Scientist: The target is the ribonuclease VapC from Thiotrichales, with this sequence: MNVNKLLDTCILIDFSHGKPAAQAFIDSLELAPCISVLTVTEILAGIRNQREQVLFENLFSLWEVLPVTQTIATQGGKWLNQYLRSHGTDFVDAILAASAKVHHLELVTCNIKHFPMFPQLAAPYSTSL
The starting minibinder is: QPRPDRPMTEAELEEARRKIRELLAQGKNIWSIVGIMAQEPYAANAIAKIIVEEAEKFKAAQQ

Structure prediction before any mutation:
Amino acid sequence: MNVNKLLDTCILIDFSHGKPAAQAFIDSLELAPCISVLTVTEILAGIRNQREQVLFENLFSLWEVLPVTQTIATQGGKWLNQYLRSHGTDFVDAILAASAKVHHLELVTCNIKHFPMFPQLAAPYSTSL
Amino acid sequence: QPRPDRPMTEAELEEARRKIRELLAQGKNIWSIVGIMAQEPYAANAIAKIIVEEAEKFKAAQQ
């Protein structure tokens, strides 16, 4: 059974920078993926030029942007408490993980060591080179 | 620098639709087409809407 995907910021950054592996990953998507509203904030805060603004505003108009609900915040808070010091899981990582759990989505990220709550998580492509 | 919200001219719109149709025929998905079209100087927030319109026409033609 195929589950839909929740994309982390790093995937979007790599895509906007033209990384071939990220391009191939985005090309492989059959359904509009999900992103957290926190990912929208991170991306827009880091926009460097007009091309990036056009790219992301158009993608966000087509993709499913998930709000941070109280249920998500509660689960995220528990995981942040558990993993912050041991694995470098930060606030945004914890909310992203909780969003994936609550919505039954496959988390897609290259920062897999920040997500110890998902022990079988694998990056969609190599970040080397 | 182009403004993201300026209207495309009729010539720009026809060229955009033509390029989108070509990319659809190559098997590109909507998200990849957004990435390609975002590089065009005439691209704005409306380009996603045009891409979806052309993708729906393309899909309908397959039936």
């Amino acid at each position: 059974m195929n589950v839909n995907k929740l994309l982390d910021t790093c995937i979007l950054i790599d895509f906007s920078h033209g990384k071939p592996a990220a391009q191939a990953f985005i090309d492989s998507l059959e359904l509009a993926p999900c992103i957290s509203v926190l990912t929208v904030t991170e991306i827009l805060a880091g926009i460097r030029n007009q091309r990036e603004q056009v790219l992301f505003e158009n993608l966000f108009s087509l993709w499913e942007v998930l709000p941070v609900t109280q249920t998500i915040a509660t689960q995220g808070g528990k995981w942040l408490n558990q993993y912050l010091r041991s694995h470098g899981t930060d606030f945004v990582d914890a909310i992203l993980a909780a969003s994936a759990k609550v919505h039954h989505l496959e988390l897609v990220t290259c920062n897999i060591k920040h997500f110890p709550m998902f022990p079988q998580l694998a990056a969609p492509y190599s970040t080397s080179l | 620098q182009p403004r993201p919200d300026r209207p495309m001219t009729e010539a720009e719109l026809e060229e955009a639709r033509r390029k989108i149709r070509e990319l659809l025929a190559q098997g590109k998905n909507i998200w990849s087409i957004v990435g390609i079209m975002a590089q065009e100087p005439y691209a704005a927030n409306a380009i996603a809407k045009i891409i979806v319109e052309e993708a729906e026409k393309f899909k309908a033609a397959q039936q």

Colleague: Every structure and effect here is computed, and none comes from a binding measurement.

Scientist: What does N29W+S32E do? The binder's loop residue Asn29 hydrogen-bonds to the target backbone at Ile26, Asp27 and Leu29, and Ser32, in helix 2, bonds to target Asp27.

Colleague: Predicted binding is greatly reduced, with no reliable placement of the binder. Tryptophan probably cannot reproduce the amide's bonds, and glutamate may repel Asp27.

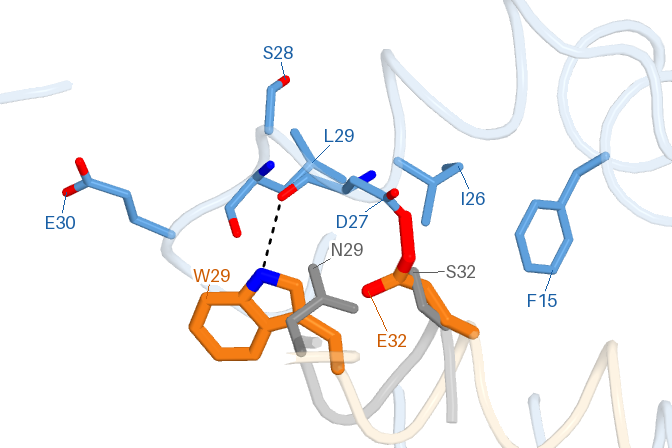
N29W+S32E near target Ile26, Asp27 and Leu29, with old side chains gray, new ones orange and target residues blue. Here and below, any dashes link polar atoms that lie close in one sampled model; the description keeps to bonds found in a majority of the models.

Scientist: And R3Q+K28L+V34F? Arg3 and Lys28 graze target Gln50 and Asp27 respectively, while Val34, in helix 2, rests on target Leu59.

Colleague: The modelled interaction gets weaker. Leu28 meets Asp27 and Phe34 reaches target Asn58, Leu59 and Leu62, but the binder shifts and its Ala48 loses Asn58 and Leu62. The ring may be crowding helix 3 away.

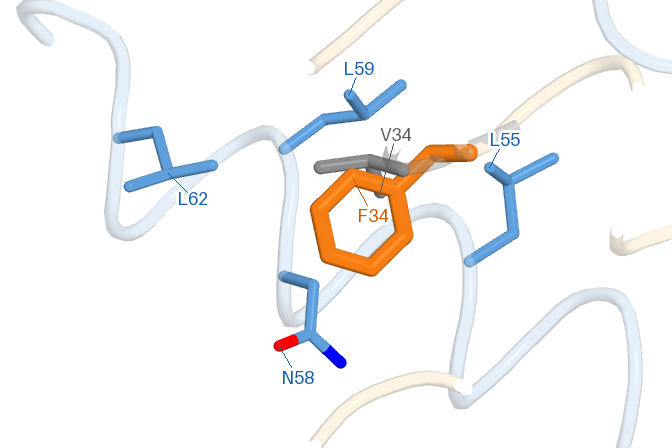
V34F beside target Leu55, Asn58, Leu59 and Leu62.

Scientist: What about S32T+A46V? Ser32 has its bond to Asp27, and Ala46, in helix 3, brushes target Asn58.

Colleague: The calculation disfavors it. Thr32 keeps the bond, Val46 has no stable partner, and binder Gln39 settles against target Arg51. These contacts don't explain the decline.

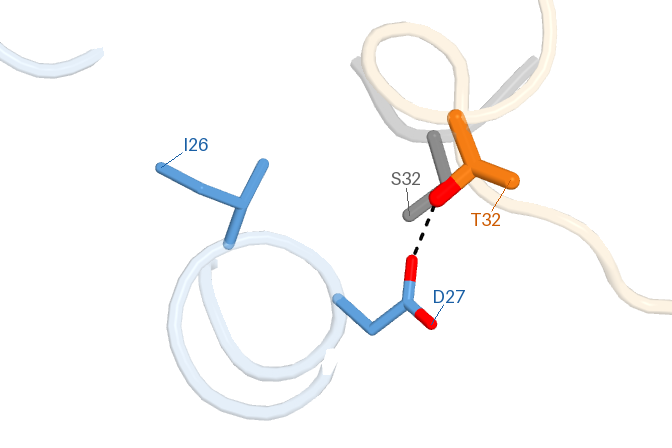
S32T beside target Ile26 and Asp27.

Scientist: How does Q1E+S32D fare? Gln1 only skims target Gln50, and Ser32 again starts out bonded to Asp27.

Colleague: The predicted effect is strongly negative, and the binder's position becomes uncertain. Both designs with an acid facing Asp27 suggest charge repulsion, though each carries another substitution.

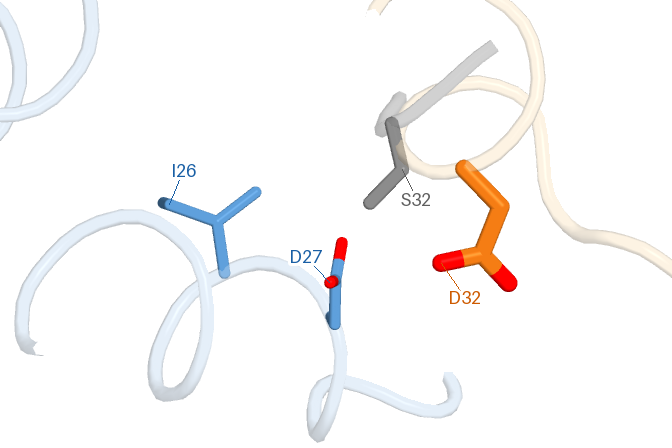
S32D near target Ile26 and Asp27.

Scientist: P4V+N45F changes loop residues. Pro4 lightly touches target Gln50, and Asn45 target Glu57 and Asn58. What happens?

Colleague: Predicted binding is essentially unchanged, so the starting design remains the baseline. Val4 sits more firmly against Gln50, while Phe45 finds no lasting contact. Both positions seem peripheral.

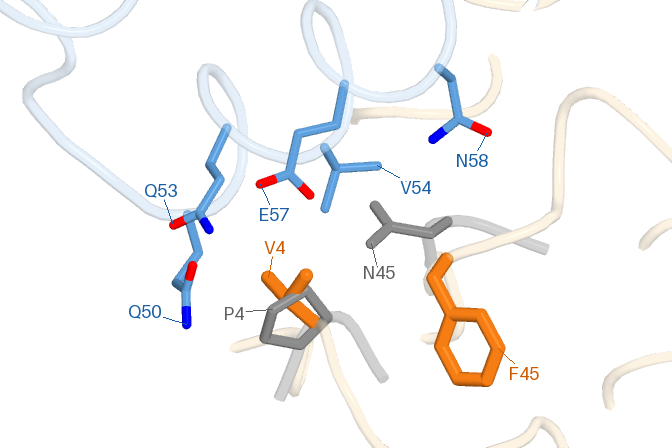
P4V+N45F near target Gln50, Glu57 and Asn58.

Scientist: And W31H+S32L, in helix 2? Trp31 lies against target Ile26, Leu29, Leu31, Ala32, Leu62 and Trp63, and Ser32 bonds to Asp27.

Colleague: Predicted binding is improved, and this becomes the baseline. His31 keeps Leu29 and Ala32 and hydrogen-bonds to Trp63. Leu32 covers target Phe15, Gln23 and Asp27. Binder Asn29 adds a backbone bond to Asp27, and Val34 reaches Asn58. A specific polar bond and new nonpolar contact may outweigh the lost tryptophan surface, but neither substitution can take the credit alone.

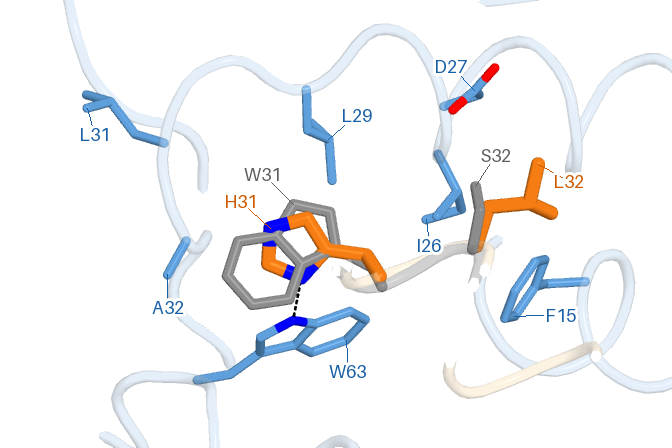
W31H+S32L among target Phe15, Asp27, Leu29, Ala32 and Trp63.

Scientist: What of R3Y+H31L+A48L? Arg3 grazes Gln50 and His31 bonds to Trp63. Ala48, in helix 3, bonds through its backbone to Asn58 and touches Leu62.

Colleague: The modelled interaction gets much weaker, leaving no dependable complex. Leucine's side chain cannot supply the histidine's hydrogen bond, and it may be too large at position 48.

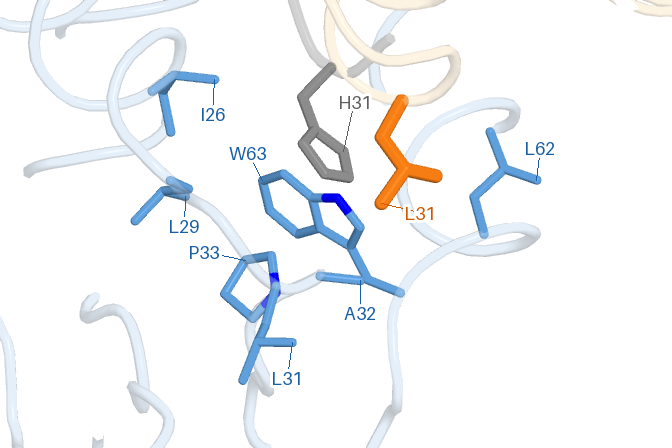
H31L near target Leu29, Ala32 and Trp63.

Scientist: How about N29L+L32F? Asn29 holds the target backbone around Asp27, and Leu32 covers Phe15, Gln23 and Asp27.

Colleague: It is heavily disfavored by the calculation, which cannot place the binder with confidence. Losing the amide probably leaves target backbone groups without partners, so this says little about phenylalanine.

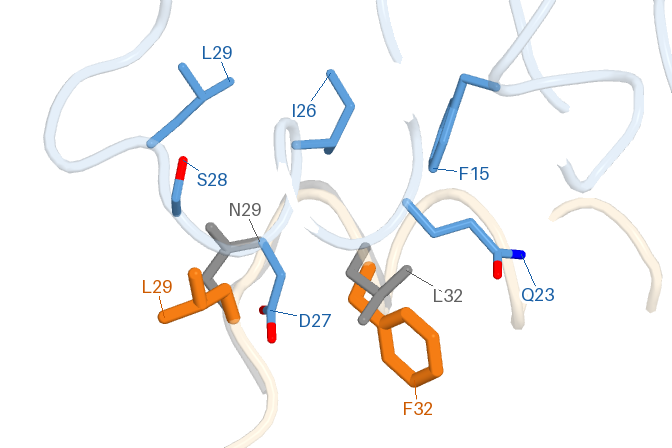
N29L+L32F laid onto the earlier pose, near target Phe15, Gln23 and Asp27.

Scientist: And N29P+A48S? Asn29 bonds to the target through both side chain and backbone, while Ala48 sits against Asn58 and Leu62.

Colleague: Predicted binding is sharply reduced, with no trustworthy arrangement of the chains. Proline has neither a side-chain amide nor a backbone NH, and serine may suit the nonpolar Leu62 poorly.

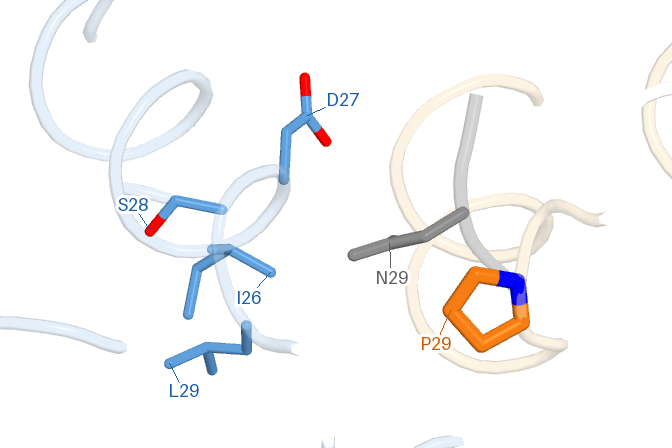
N29P beside target Ile26, Asp27, Ser28 and Leu29.

Scientist: What does N29Q+G35F+Q39I give? Asn29 has its usual bonds. In helix 2, Gly35 is just within reach of target Phe15 and Leu55, and Gln39 of Arg51.

Colleague: A large negative predicted effect. Gln29 bonds instead to the target backbone at Glu30 and Ala32. Phe35 meets target Leu12, Phe15, Leu55, Leu59 and Trp63, and Ile39 meets Phe15. However, binder Val34 and Ile47 lose their packing with Asn58, and Ala48 loses Leu62. The longer amide or the new ring may push the binder out of register.

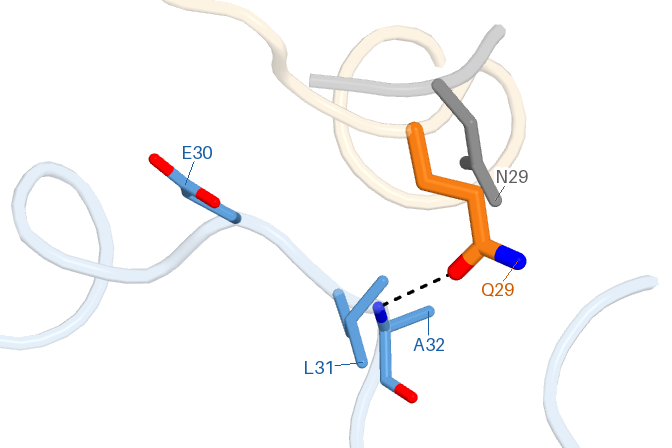
N29Q near target Glu30, Leu31 and Ala32, with the old binder laid onto the new pose.

Scientist: And R3N+N29Y? Arg3 has only its faint contact with Gln50, whereas Asn29 bonds to Ile26, Asp27 and Leu29.

Colleague: The modelled interaction is far weaker, and no clear binding position emerges. Tyrosine can hydrogen-bond, but its hydroxyl probably lies too far out to replace the short amide.

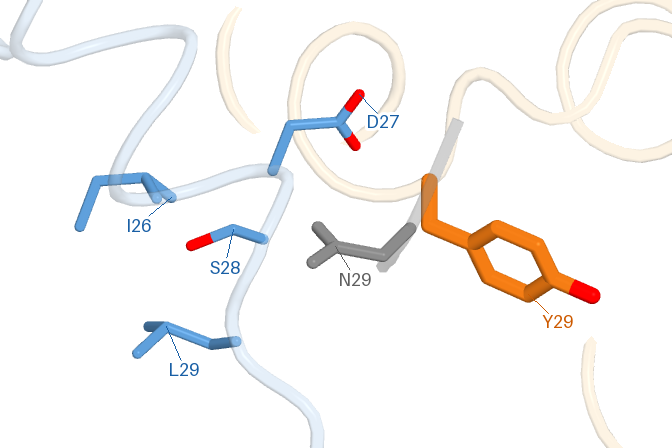
N29Y laid onto the earlier pose, beside target Ile26, Asp27 and Leu29.

Scientist: What about P2S+N45S, both in loops? Pro2 has no consistent target contact, and Asn45 brushes Glu57 and Asn58.

Colleague: The calculation favors it, making it the baseline. Ser2 stays free, and Ser45 only skims target Val54, Glu57 and Asn58. Binder Ile47 gains a backbone hydrogen bond to Asn58, so the benefit may be indirect, through how the loop leads into helix 3.

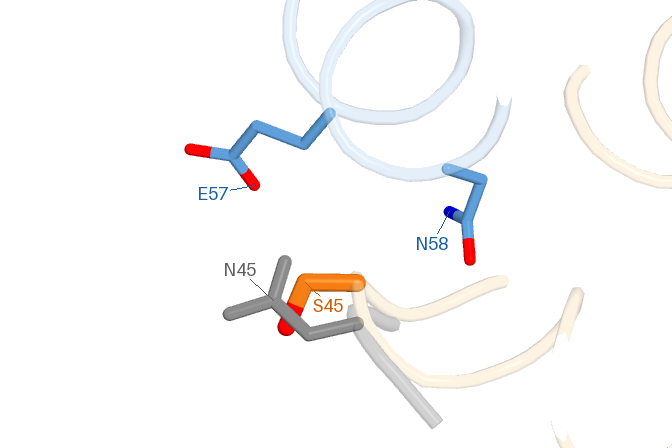
N45S beside target Glu57 and Asn58.

Scientist: How does Q1N+Q39W compare? Gln1 grazes Gln50, and in this baseline Gln39 rests against Arg51.

Colleague: The predicted effect is about neutral, and the baseline stays. Asn1 and Trp39 keep the same partners. An aromatic ring can stack on arginine, but that brings no evident benefit here.

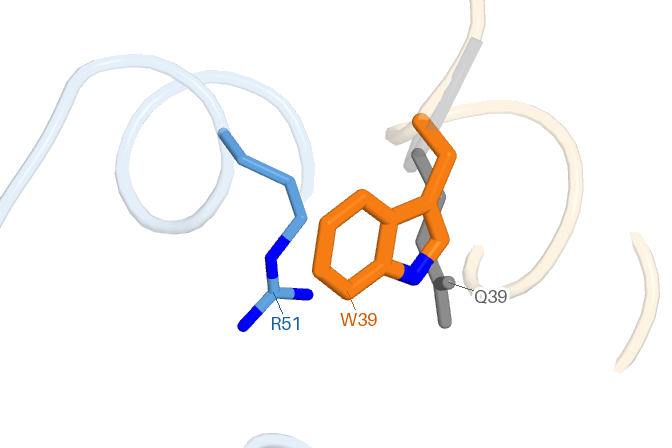
Q39W beside target Arg51.

Scientist: And P4R+N29D+A43F, all in loops? Pro4 has no regular partner, Asn29 bonds to the target backbone, and Ala43 brushes target Val54.

Colleague: Predicted binding is greatly reduced, and the placement is unreliable. Aspartate matches asparagine's size, but cannot donate side-chain hydrogen bonds to backbone carbonyls and brings negative charge near Asp27. That is a plausible cause, though the other substitutions could contribute.

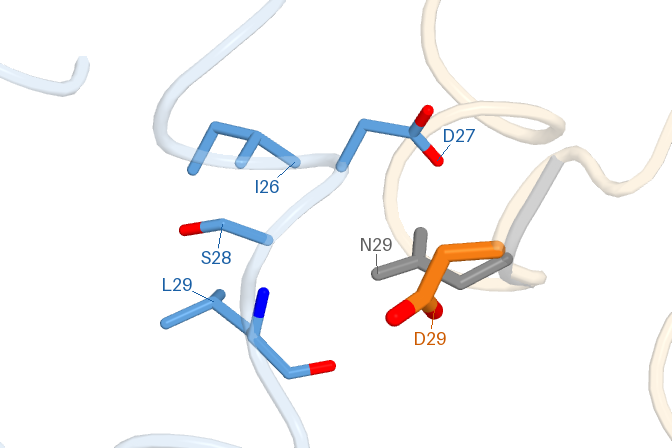
N29D laid onto the earlier pose, beside target Ile26, Asp27 and Leu29.

Scientist: What happens with A38R+A46G? Ala38, in helix 2, sits against target Leu55, and Ala46 lightly touches Asn58.

Colleague: The modelled interaction weakens. Arg38 keeps Leu55 and bonds to the backbone of target Ser16, while Gly46 still grazes Asn58. Perhaps a long, charged side chain is costly beside Leu55, or glycine loosens helix 3.

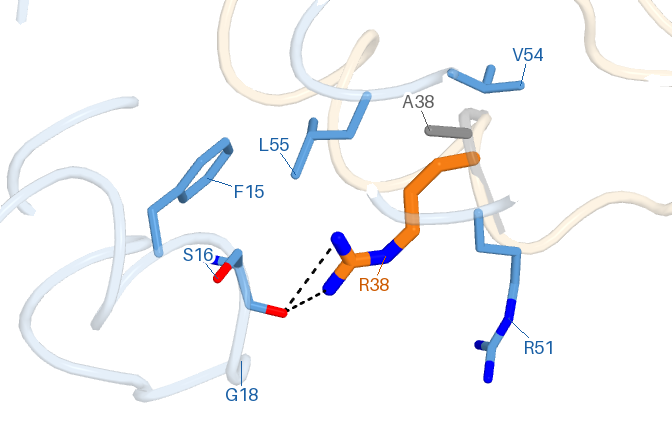
A38R near target Phe15, Ser16 and Leu55.

Scientist: And P4S+V34I+A44N? Pro4 lacks a steady contact, Val34 lies against Asn58 and Leu59, and the backbone of loop residue Ala44 bonds to Asn58.

Colleague: The predicted effect is positive, and these substitutions join the baseline. Ile34 extends to Leu62, as does binder Val52. Asn44 keeps the backbone bond, and Ser4 skims Gln50, Val54 and Glu57. Isoleucine may fill the leucine patch without the displacement seen in the Phe34 design, although its effect isn't isolated.

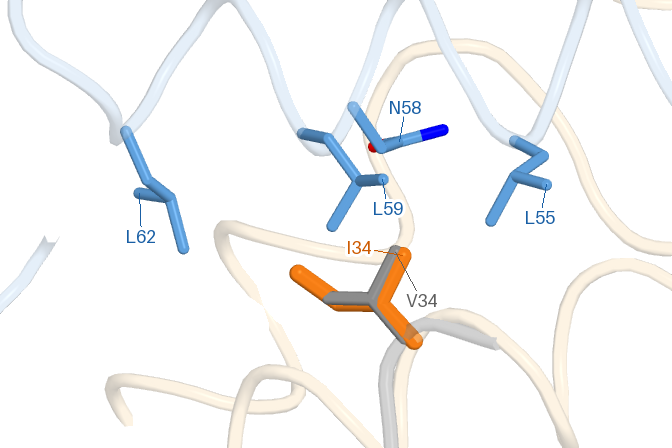
V34I beside target Leu55, Asn58, Leu59 and Leu62.

Scientist: What about L32Y+I47A? Leu32 covers Phe15, Gln23 and Asp27, while Ile47, in helix 3, lies against Asn58 and bonds to it through the backbone.

Colleague: The calculation strongly disfavors it. Tyr32 loses Phe15, and Ala47 loses the bond and hardly reaches Asn58. Binder Lys28 gains a salt bridge to Asp27, apparently too little to offset loosening both sites.

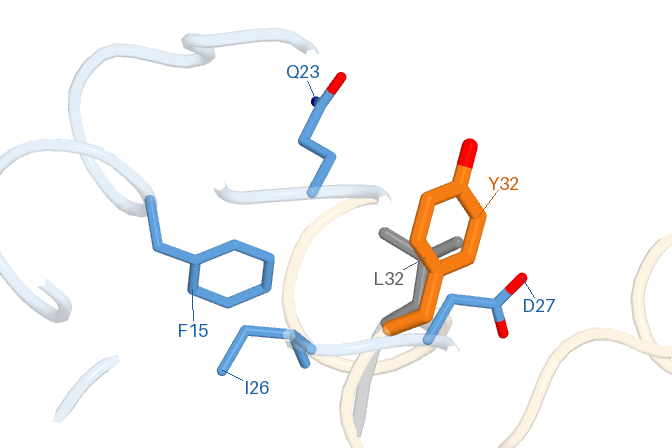
L32Y near target Phe15, Gln23, Ile26 and Asp27.

Scientist: Which design is best overall?

Colleague: The one carrying P2S+P4S+W31H+S32L+V34I+A44N+N45S. Its predicted binding is greatly improved over the start, and its interface is modelled with confidence. Its sequence is: QSRSDRPMTEAELEEARRKIRELLAQGKNIHLIIGIMAQEPYANSAIAKIIVEEAEKFKAAQQ

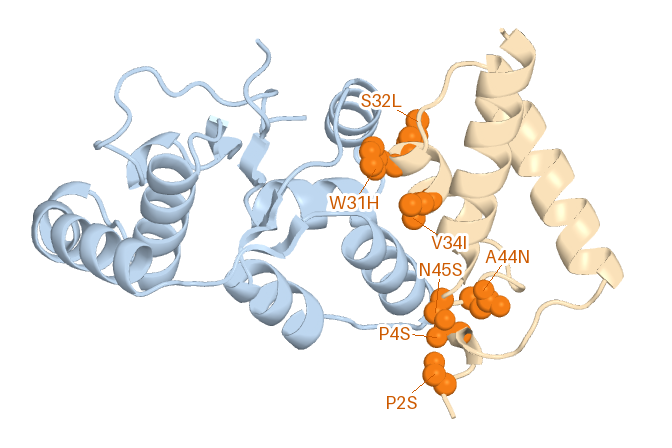
The final complex, with the target pale blue, the binder pale orange and side chains that differ from the start as orange spheres.

Scientist: So what does this target want from a binder?

Colleague: The predictions favor asparagine at binder position 29, bonding to the target backbone at Ile26, Asp27 and Leu29. Every design replacing it is heavily disfavored, though all carry other substitutions. Nearby, they favor histidine at 31 to bond with Trp63, paired with leucine at 32 to reach Phe15.

Along the target's Leu55, Leu59 and Leu62, they favor small or medium aliphatic side chains on the binder: Ile34, Ala38, Ala48 and Val52. Target Asn58 is best served by backbone bonds from binder positions 44, 47 and 48, with isoleucine kept at 47.

The predictions argue against acids facing Asp27 and, more tentatively, bulky side chains at binder positions 32, 34, 35, 38 and 48. New contacts tend not to pay when the existing hold on Asn58 and Leu62 is lost.